# A minibinder for a TF-B3 domain-containing protein

The target is a TF-B3 domain-containing protein from Trifolium subterraneum.

Target sequence: MGSPTQTFSLRMQGGFMTGYIENQTLQKDFATYVRRSGYKSLRLFGRQGTEVICSVLIRNYPKKHATKIGEGWKDFIVVNLYAAGDILNFKFVNKEQSNVMRVYKV

Starting binder: DAIEAQLARLSEEDRGHLLVLLRFLRRRYRRARREGRSREELRREIRAMLARGGGLSEETNVVQTPEQPERFRALSREFVRLFFEEVRRAEQ

The predicted pose of the binder on its target:
């Protein structure tokens, strides 16, 4: 009997006036899971099936343990034609020690 | 213009990939201008990257797979050509 796969939802953040998005802030349970797992990067697969490697940014100022998807995020949203305001579900594709996630738009 | 017209005729899949390439080309062109490098030097560098398997993947966060084969490479080469032609004309 296999363990449940971890799945997280988030709403994409947008840039004012331009729609420009550089980083995506993770909500608390998603952020906590990524920090606890120790991932330095996430390998994202969206609708196109193309892998995009995104960095994980962890900051302790001004907010302790603020966690974001950093470098690579913009390429990910561009290649998959996602937009600010979209709600995305992130699902880890392996239940053990894997930074690979499938992402789909709700 | 030519780049926009070509993008409009592509599938959503190809358009997404080529938009990433365009972001990369613009970023590298801006860097080359700041460093005083010529268009010709940059164009040669980009073509060499595209000729190497995985070369462009080392410069963007998008990983090309073997399943994205000759069509994407051909489109990428055409878009690089169109990009540098538009840049050349804009500088005149």
């Amino acid at each position: 009997m296999g363990s449940p796969t971890q799945t997280f939802s988030l709403r994409m953040q947008g840039g004012f006036m331009t729609g420009y998005i550089e980083n995506q802030t993770l909500q608390k349970d998603f952020a906590t899971y990524v920090r606890r797992s120790g991932y330095k990067s996430l390998r994202l697969f969206g609708r196109q099936g193309t892998e995009v490697i995104c960095s994980v940014l962890i900051r302790n100022y001004p907010k302790k343990h603020a966690t974001k998807i950093g470098e690579g995020w913009k390429d990910f949203i561009v290649v998959n034609l996602y937009a600010a305001g979209d709600i995305l579900n992130f699902k880890f594709v392996n239940k053990e020690q894997s930074n690979v996630m499938r992402v789909y738009k709700v | 213009d030519a780049i926009e017209a070509q993008l409009a005729r592509l599938s959503e899949e190809d358009r997404g990939h080529l938009l990433v390439l365009l972001r990369f080309l613009r970023r590298r062109y801006r860097r080359a201008r700041r460093e005083g490098r010529s268009r010709e030097e940059l164009r040669r560098e980009i073509r060499a990257m595209l000729a190497r398997g995985g070369g462009l993947s080392e410069e963007t966060n998008v990983v090309q797979t073997p399943e994205q084969p000759e069509r994407f490479r051909a489109l990428s080469r055409e878009f690089v050509r169109l990009f540098f032609e538009e840049v050349r004309r804009a500088e005149q």

Every structure and binding effect here is computed, not measured.

## The binder's loop and second helix

If the binder carried threonine 60 to serine, would its predicted binding get stronger? No, it would weaken, so the starting design remains the running best. Thr60, in the binder's loop, only grazes target Asp75, yet with serine the binder cannot be placed reliably. So faint a contact does not explain the cost of removing a methyl group.

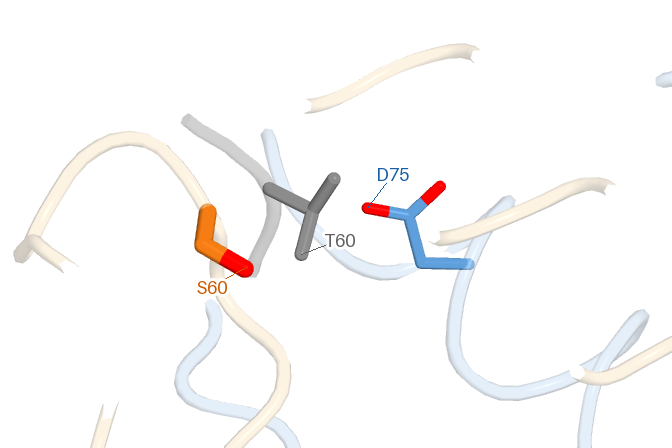
Threonine 60 to serine near target Asp75, with the old side chain gray, the new one orange and the target blue. Dashes in these pictures mark polar contacts in a single prediction; the description keeps to bonds found in a majority of the models.

Does glutamate 13 to asparagine favour or disfavour binding? It is predicted to favour binding, and the variant becomes the running best. Glu13, on the binder's second helix, rests against target Gln48, which the shorter, neutral asparagine hardly reaches. Binder Gln64 gains contact with target Thr50, while binder Val62 loses its packing against target Asp75. These shifts give no clear reason for the gain.

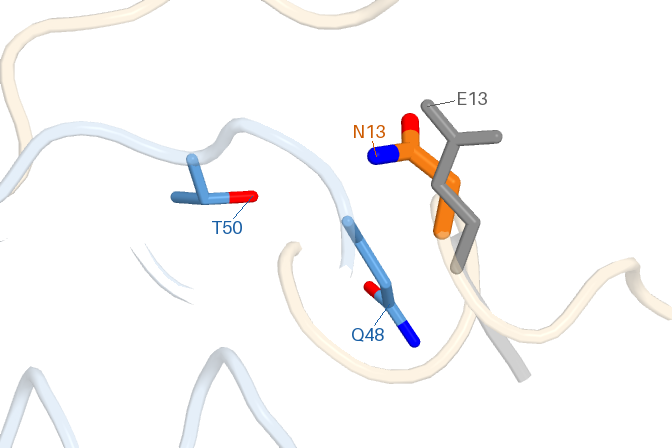
Glutamate 13 to asparagine, with target Gln48 and Thr50.

Does a variant with asparagine 13 to glutamate, histidine 17 to leucine, arginine 28 to tyrosine and asparagine 61 to serine gain or lose affinity? It loses a great deal of predicted affinity and is dropped. In the running best, binder Asn61 hydrogen-bonds to the backbone of target Ile53, and binder His17 lies against target Val79. The variant has no dependable pose. Disturbing the loop may contribute, but this step isolates no mutation.

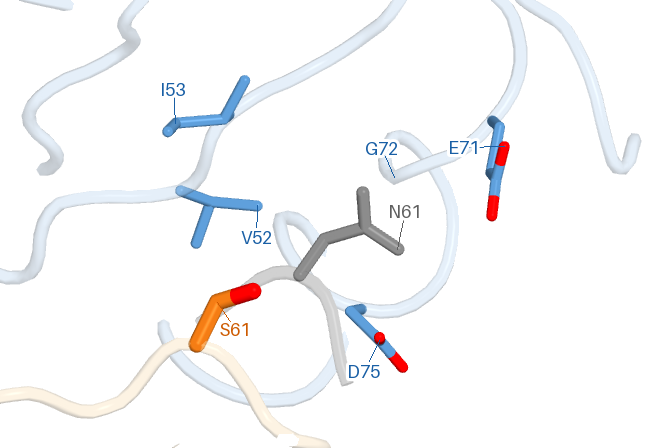
Asparagine 61 to serine, overlaid on the earlier pose, with target Ile53, Glu71, Gly72 and Asp75.

Do asparagine 13 to glutamine, glycine 16 to threonine, arginine 23 to asparagine and valine 63 to tyrosine make the binder bind better? No, modelled binding is far worse, and the running best stands. Binder Arg23 forms salt bridges with target Glu22 and Asp75, which neutral asparagine cannot do. Tyrosine might also crowd target Glu51 and Ile53, where binder Val63 sits. With no convincing complex, both explanations are guesses.

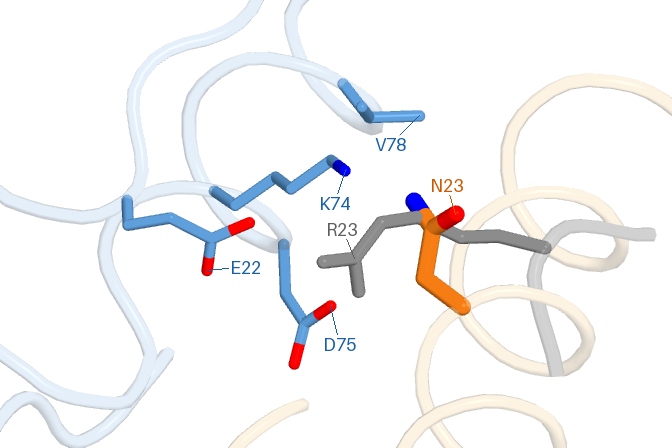
Arginine 23 to asparagine, with target Glu22, Lys74, Asp75 and Val78.

If the binder carried histidine 17 to leucine alone, would binding get stronger? Yes, it is predicted to, and Leu17 joins the running best. Both side chains lean on target Val79, but nonpolar leucine is plausibly the better partner for valine. Binder Asn13 also gains packing and a backbone hydrogen bond with target Gln48, while binder Gln64 loses its contact with target Thr50. A useful mutation can thus hide in a losing combination, as this one does in the third step.

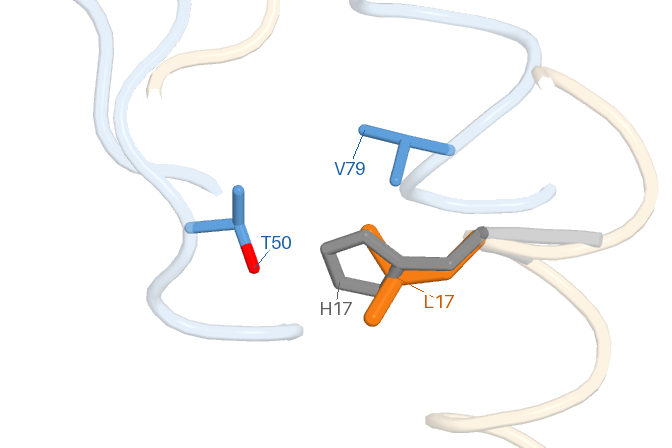
Histidine 17 to leucine, with target Thr50 and Val79.

## Around target Glu71 and Arg47

Does asparagine 61 to arginine favour or disfavour binding? It disfavours computed binding and is set aside. Binder Arg61 keeps the hydrogen bonds to target Ile53 and adds a salt bridge to Glu71, but gives up contact with Gly72 and a backbone hydrogen bond to Asp75. Binder Asn13 also loses its hold on target Gln48. The losses appear to outweigh the new charge pair.

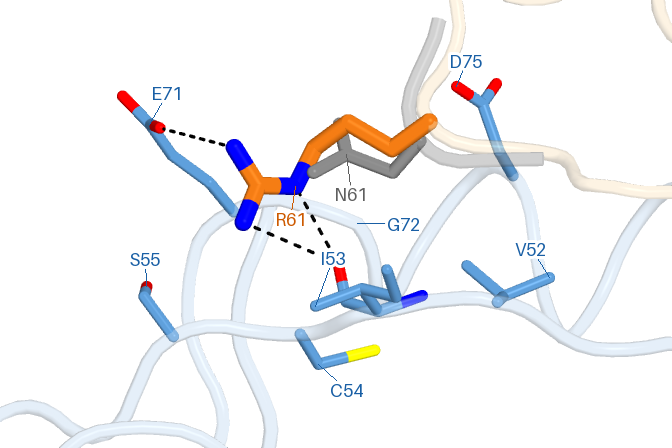
Asparagine 61 to arginine, with target Ile53, Glu71, Gly72 and Asp75.

Is affinity gained or lost with glutamate 12 to phenylalanine, valine 62 to histidine and valine 63 to methionine? Predicted affinity falls sharply, and the running best is unchanged. Phenylalanine cannot reproduce the salt bridge from binder Glu12 to target Arg47. The larger loop side chains may also disturb the backbone pairing of binder Val63 with target Glu51. No trustworthy pose emerges to separate these possibilities.

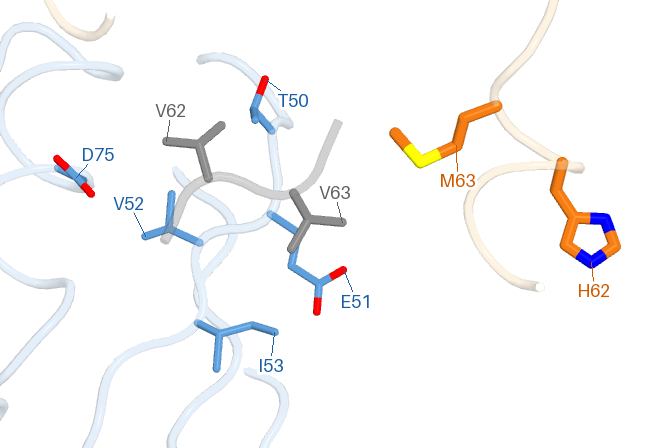
Valine 62 to histidine and valine 63 to methionine, overlaid on the earlier pose, with target Thr50 through Ile53 and Asp75.

Does glutamate 12 to aspartate make the binder bind better? No, predicted binding stays about the same, so the running best keeps Glu12. Aspartate preserves the salt bridge to target Arg47 and the contact with Leu81, though it no longer packs against Arg47. Binder Asn13 gains a hydrogen bond to target Thr50. Either acidic side chain seems adequate here.

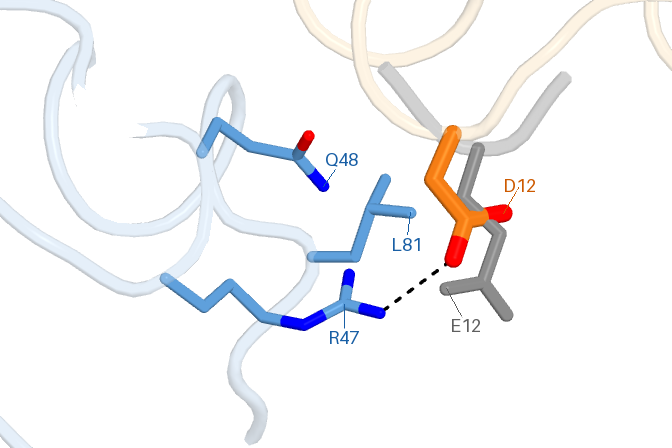
Glutamate 12 to aspartate, with target Arg47, Gln48 and Leu81.

## The target's helix and neighbouring strand

If the binder carried glycine 16 to tryptophan, threonine 60 to tyrosine and asparagine 61 to lysine, would binding strengthen? No, it is expected to weaken greatly, and none is kept. Binder Gly16 skims target Val78, Val79 and Leu81, and binder Thr60 skims target Asp75, so large rings may lack room. Lysine also replaces the well-connected binder Asn61. The variant has no settled pose, leaving the cause uncertain.

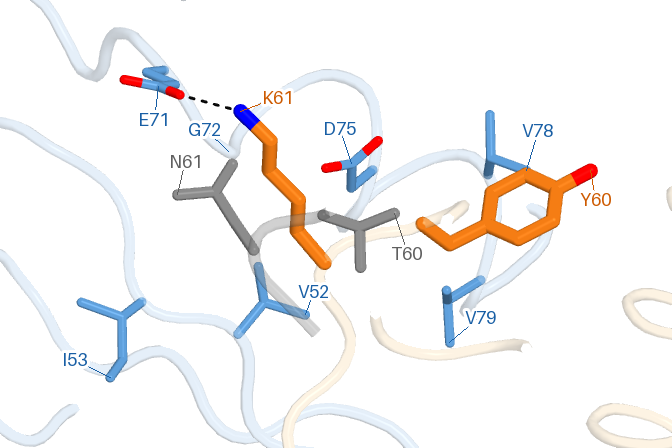
Asparagine 61 to lysine and threonine 60 to tyrosine, with target Ile53, Glu71, Asp75 and Val79.

Taken together, do glutamate 12 to aspartate, phenylalanine 24 to histidine, tyrosine 29 to arginine and asparagine 61 to arginine favour or disfavour binding? They favour predicted binding, and all four enter the running best. Where binder Phe24 has no lasting contact, His24 touches and hydrogen-bonds to target Asp75. Binder Arg61 now bridges to target Glu71 while retaining the Ile53, Gly72 and Asp75 contacts. Binder Asp12 adds a backbone hydrogen bond to target Gln48, and binder Val20 and Thr60 both engage target Asp75. Binder position 29 makes no steady contact before or after.

Alone, Asp12 is neutral and Arg61 unfavourable in the predictions, so context matters. His24 may help seat the binder around target Asp75, but no variant tests it separately.

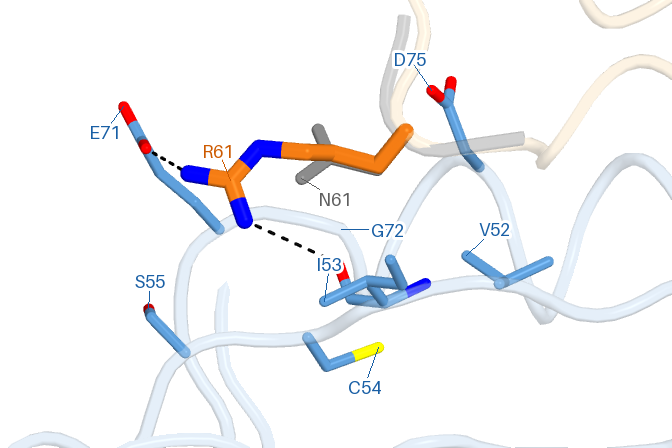
Asparagine 61 to arginine in the combined variant, with target Ile53, Glu71, Gly72 and Asp75.

Does a variant with glycine 16 to alanine, leucine 19 to aspartate, histidine 24 to asparagine and arginine 61 to leucine gain or lose affinity? It loses heavily in the prediction and is discarded. Leucine cannot form binder Arg61's salt bridge to target Glu71, and binder Asp19 would put a charge near nonpolar target Val78 and Leu81. Binder Asn24 might also miss target Asp75. Without a reliable pose, any of these could be responsible.

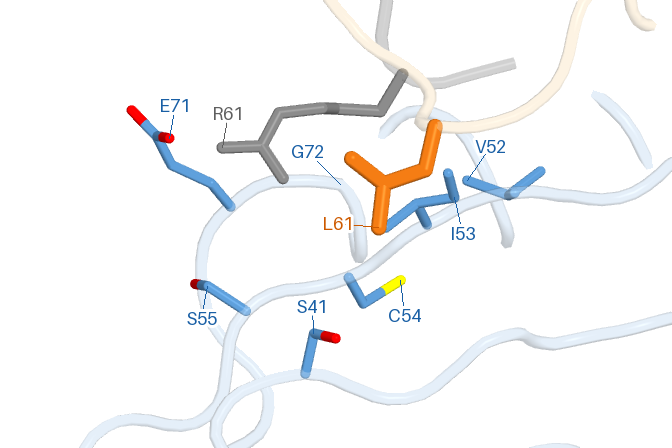
Arginine 61 to leucine, overlaid on the earlier pose, with target Ile53, Glu71 and Gly72.

Do aspartate 12 to histidine, arginine 23 to glutamate and valine 62 to asparagine improve binding? No, computed binding is much worse, and the running best holds. The variant finds no clear placement. Binder Asp12 and Arg23 pair with target Arg47 and Asp75 respectively, and glutamate would probably repel Asp75. Asparagine also brings a polar group to where binder Val62 meets target Val52 and Val79.

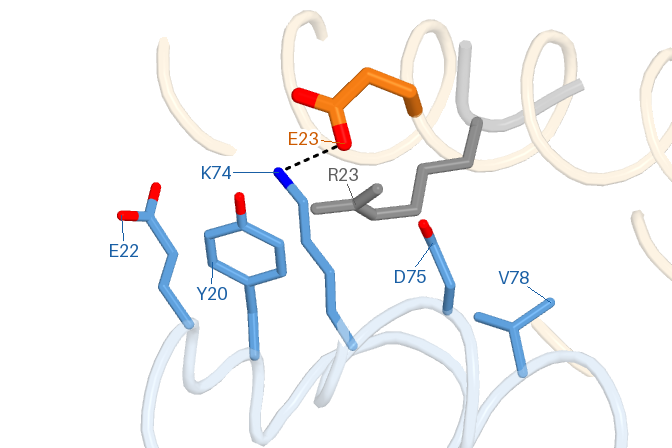
Arginine 23 to glutamate, with target Glu22, Lys74 and Asp75.

If the binder carried leucine 17 to alanine, arginine 61 to tyrosine and valine 63 to isoleucine, would it bind more strongly? No, modelled binding would be far weaker, so the variant is dropped. Alanine probably falls short of target Val79, which binder Leu17 reaches, and tyrosine lacks the charge to pair with target Glu71. The complex is too uncertain to show whether the conservative change at binder position 63 matters.

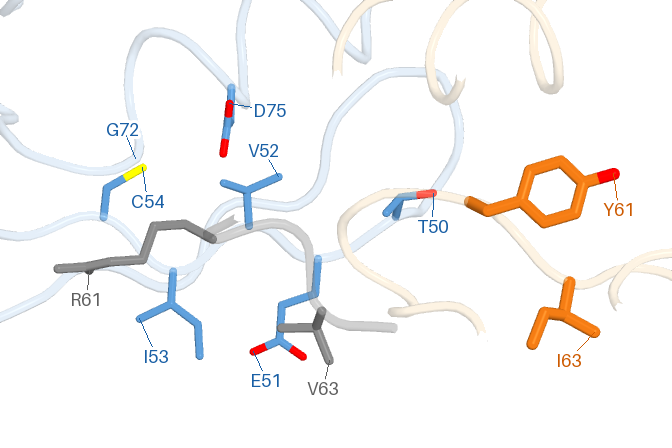
Arginine 61 to tyrosine and valine 63 to isoleucine, overlaid on the earlier pose, with target Glu51, Ile53, Gly72 and Asp75.

Is binding favoured or disfavoured by asparagine 13 to glutamate, leucine 17 to alanine, leucine 18 to alanine and arginine 61 to serine? It is strongly disfavoured in the prediction, and nothing carries forward. Binder Asn13 and Leu18 have little or no target contact, whereas Leu17 and Arg61 hold target Val79 and Glu71. As in the preceding step, replacing that pair is a likely cause, though no firm pose confirms it.

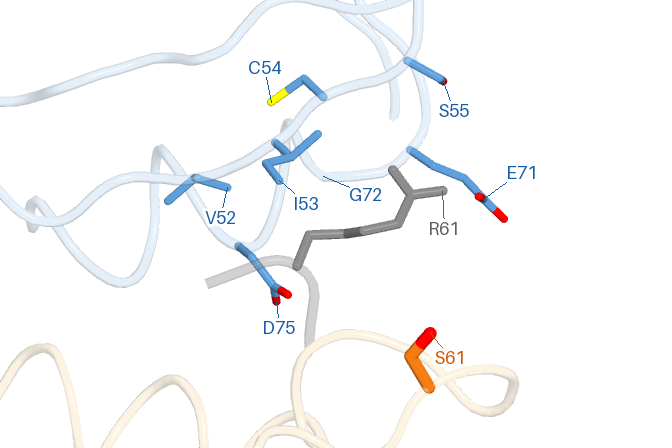
Arginine 61 to serine, overlaid on the earlier pose, with target Ile53, Glu71, Gly72 and Asp75.

Does the binder gain or lose affinity with arginine 23 to aspartate, histidine 24 to arginine, valine 62 to asparagine and valine 63 to lysine? Its predicted affinity drops steeply, leaving the running best in place. Binder Arg23 and His24 both engage target Asp75, while the two valines lie along target Glu51, Val52 and Ile53. The variant has no credible pose, perhaps because it disrupts both patches at once.

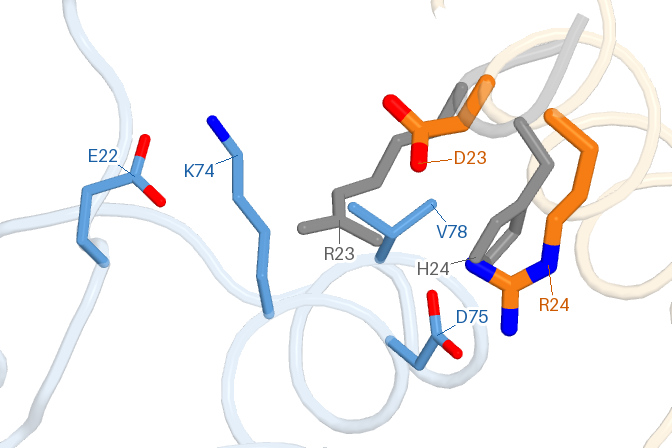
Arginine 23 to aspartate and histidine 24 to arginine, with target Glu22, Lys74, Asp75 and Val78.

## Beside target Asp75 and Gln48

Does threonine 60 to proline make the binder bind better? No, it is predicted to bind far worse, and Thr60 stays. Threonine hydrogen-bonds to target Asp75, whereas proline rests on target Gly72. Next door, binder Arg61 loses a hydrogen bond to the backbone of target Ile53 and its backbone bond to Asp75. Proline donates no hydrogen bond and restricts the chain, so it probably distorts the loop.

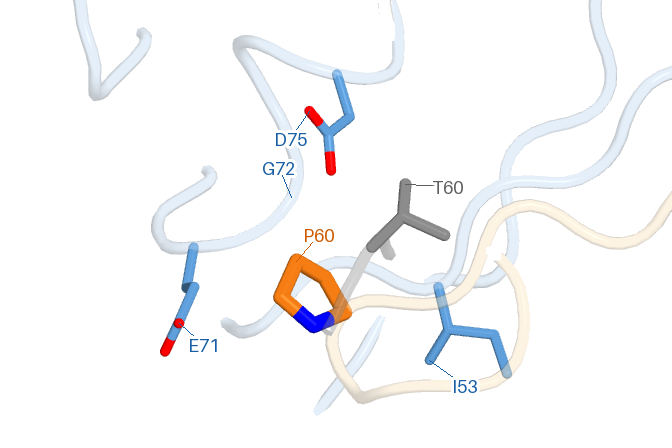
Threonine 60 to proline, with the old binder overlaid on the new pose beside target Ile53, Glu71, Gly72 and Asp75.

If the binder carried aspartate 1 to serine, asparagine 13 to glutamate and threonine 60 to serine, would binding get stronger? Yes, predicted binding strengthens, and this becomes the running best. Binder position 1 has no steady target contact, and position 13 still only brushes target Gln48. Binder Ser60 merely grazes target Asp75 where threonine makes a hydrogen bond, and binder Asp12 loses its backbone bond to target Gln48. The contacts do not explain the gain. The first two steps prefer Thr60 and Asn13, so those preferences may depend on the surrounding sequence.

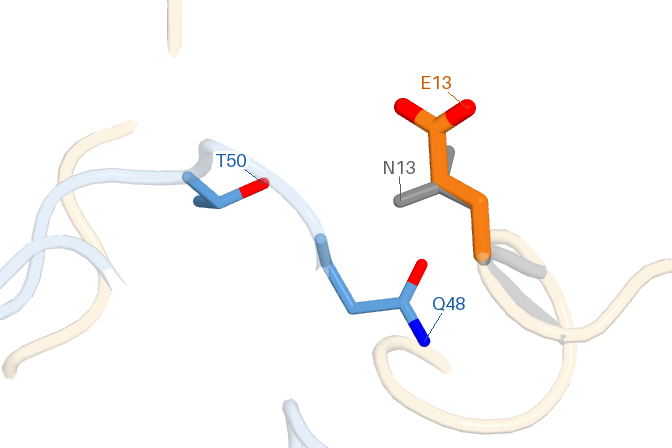
Asparagine 13 to glutamate, with target Gln48 and Thr50.

## The whole interface

That variant is the best overall, with a confidently modelled interface and far better predicted binding than the start.

Final binder: SAIEAQLARLSDEDRGLLLVLLRHLRRRRRRARREGRSREELRREIRAMLARGGGLSEESRVVQTPEQPERFRALSREFVRLFFEEVRRAEQ

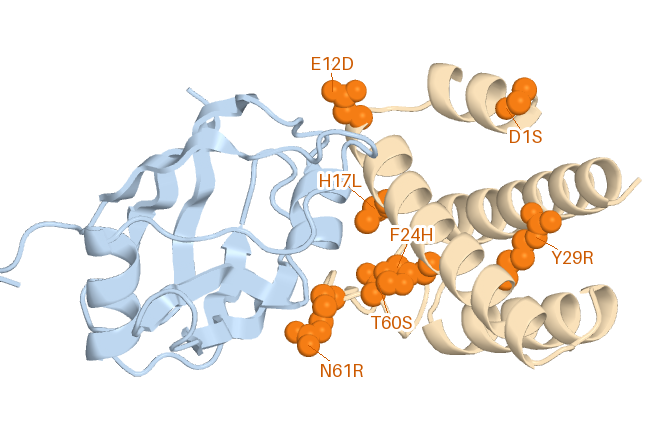
The final complex, with the target pale blue, the binder pale orange and side chains that differ from the start as orange spheres.

On the binder's second helix, the predictions favour nonpolar side chains, with Leu17 against target Val79 and Val20 against target Val78 and Val79. Beside them, the best design meets target Asp75 with a positive charge, Arg23, and a hydrogen-bonding ring, His24. Either acid suits binder position 12, near target Leu81 and Arg47, although the final model lacks that salt bridge.

In the binder's loop, the predictions favour backbone pairing of positions 61 and 63 with target Ile53 and Glu51, and compact nonpolar valines at 62 and 63. Position 61 works as asparagine or, with accompanying mutations, as arginine reaching target Glu71.

The clearest thing to avoid is proline at binder position 60. On evidence from combined mutations only, the predictions also disfavour acids at 23, alanine at 17, anything larger than glycine at 16, and polar or bulky replacements at 62 and 63.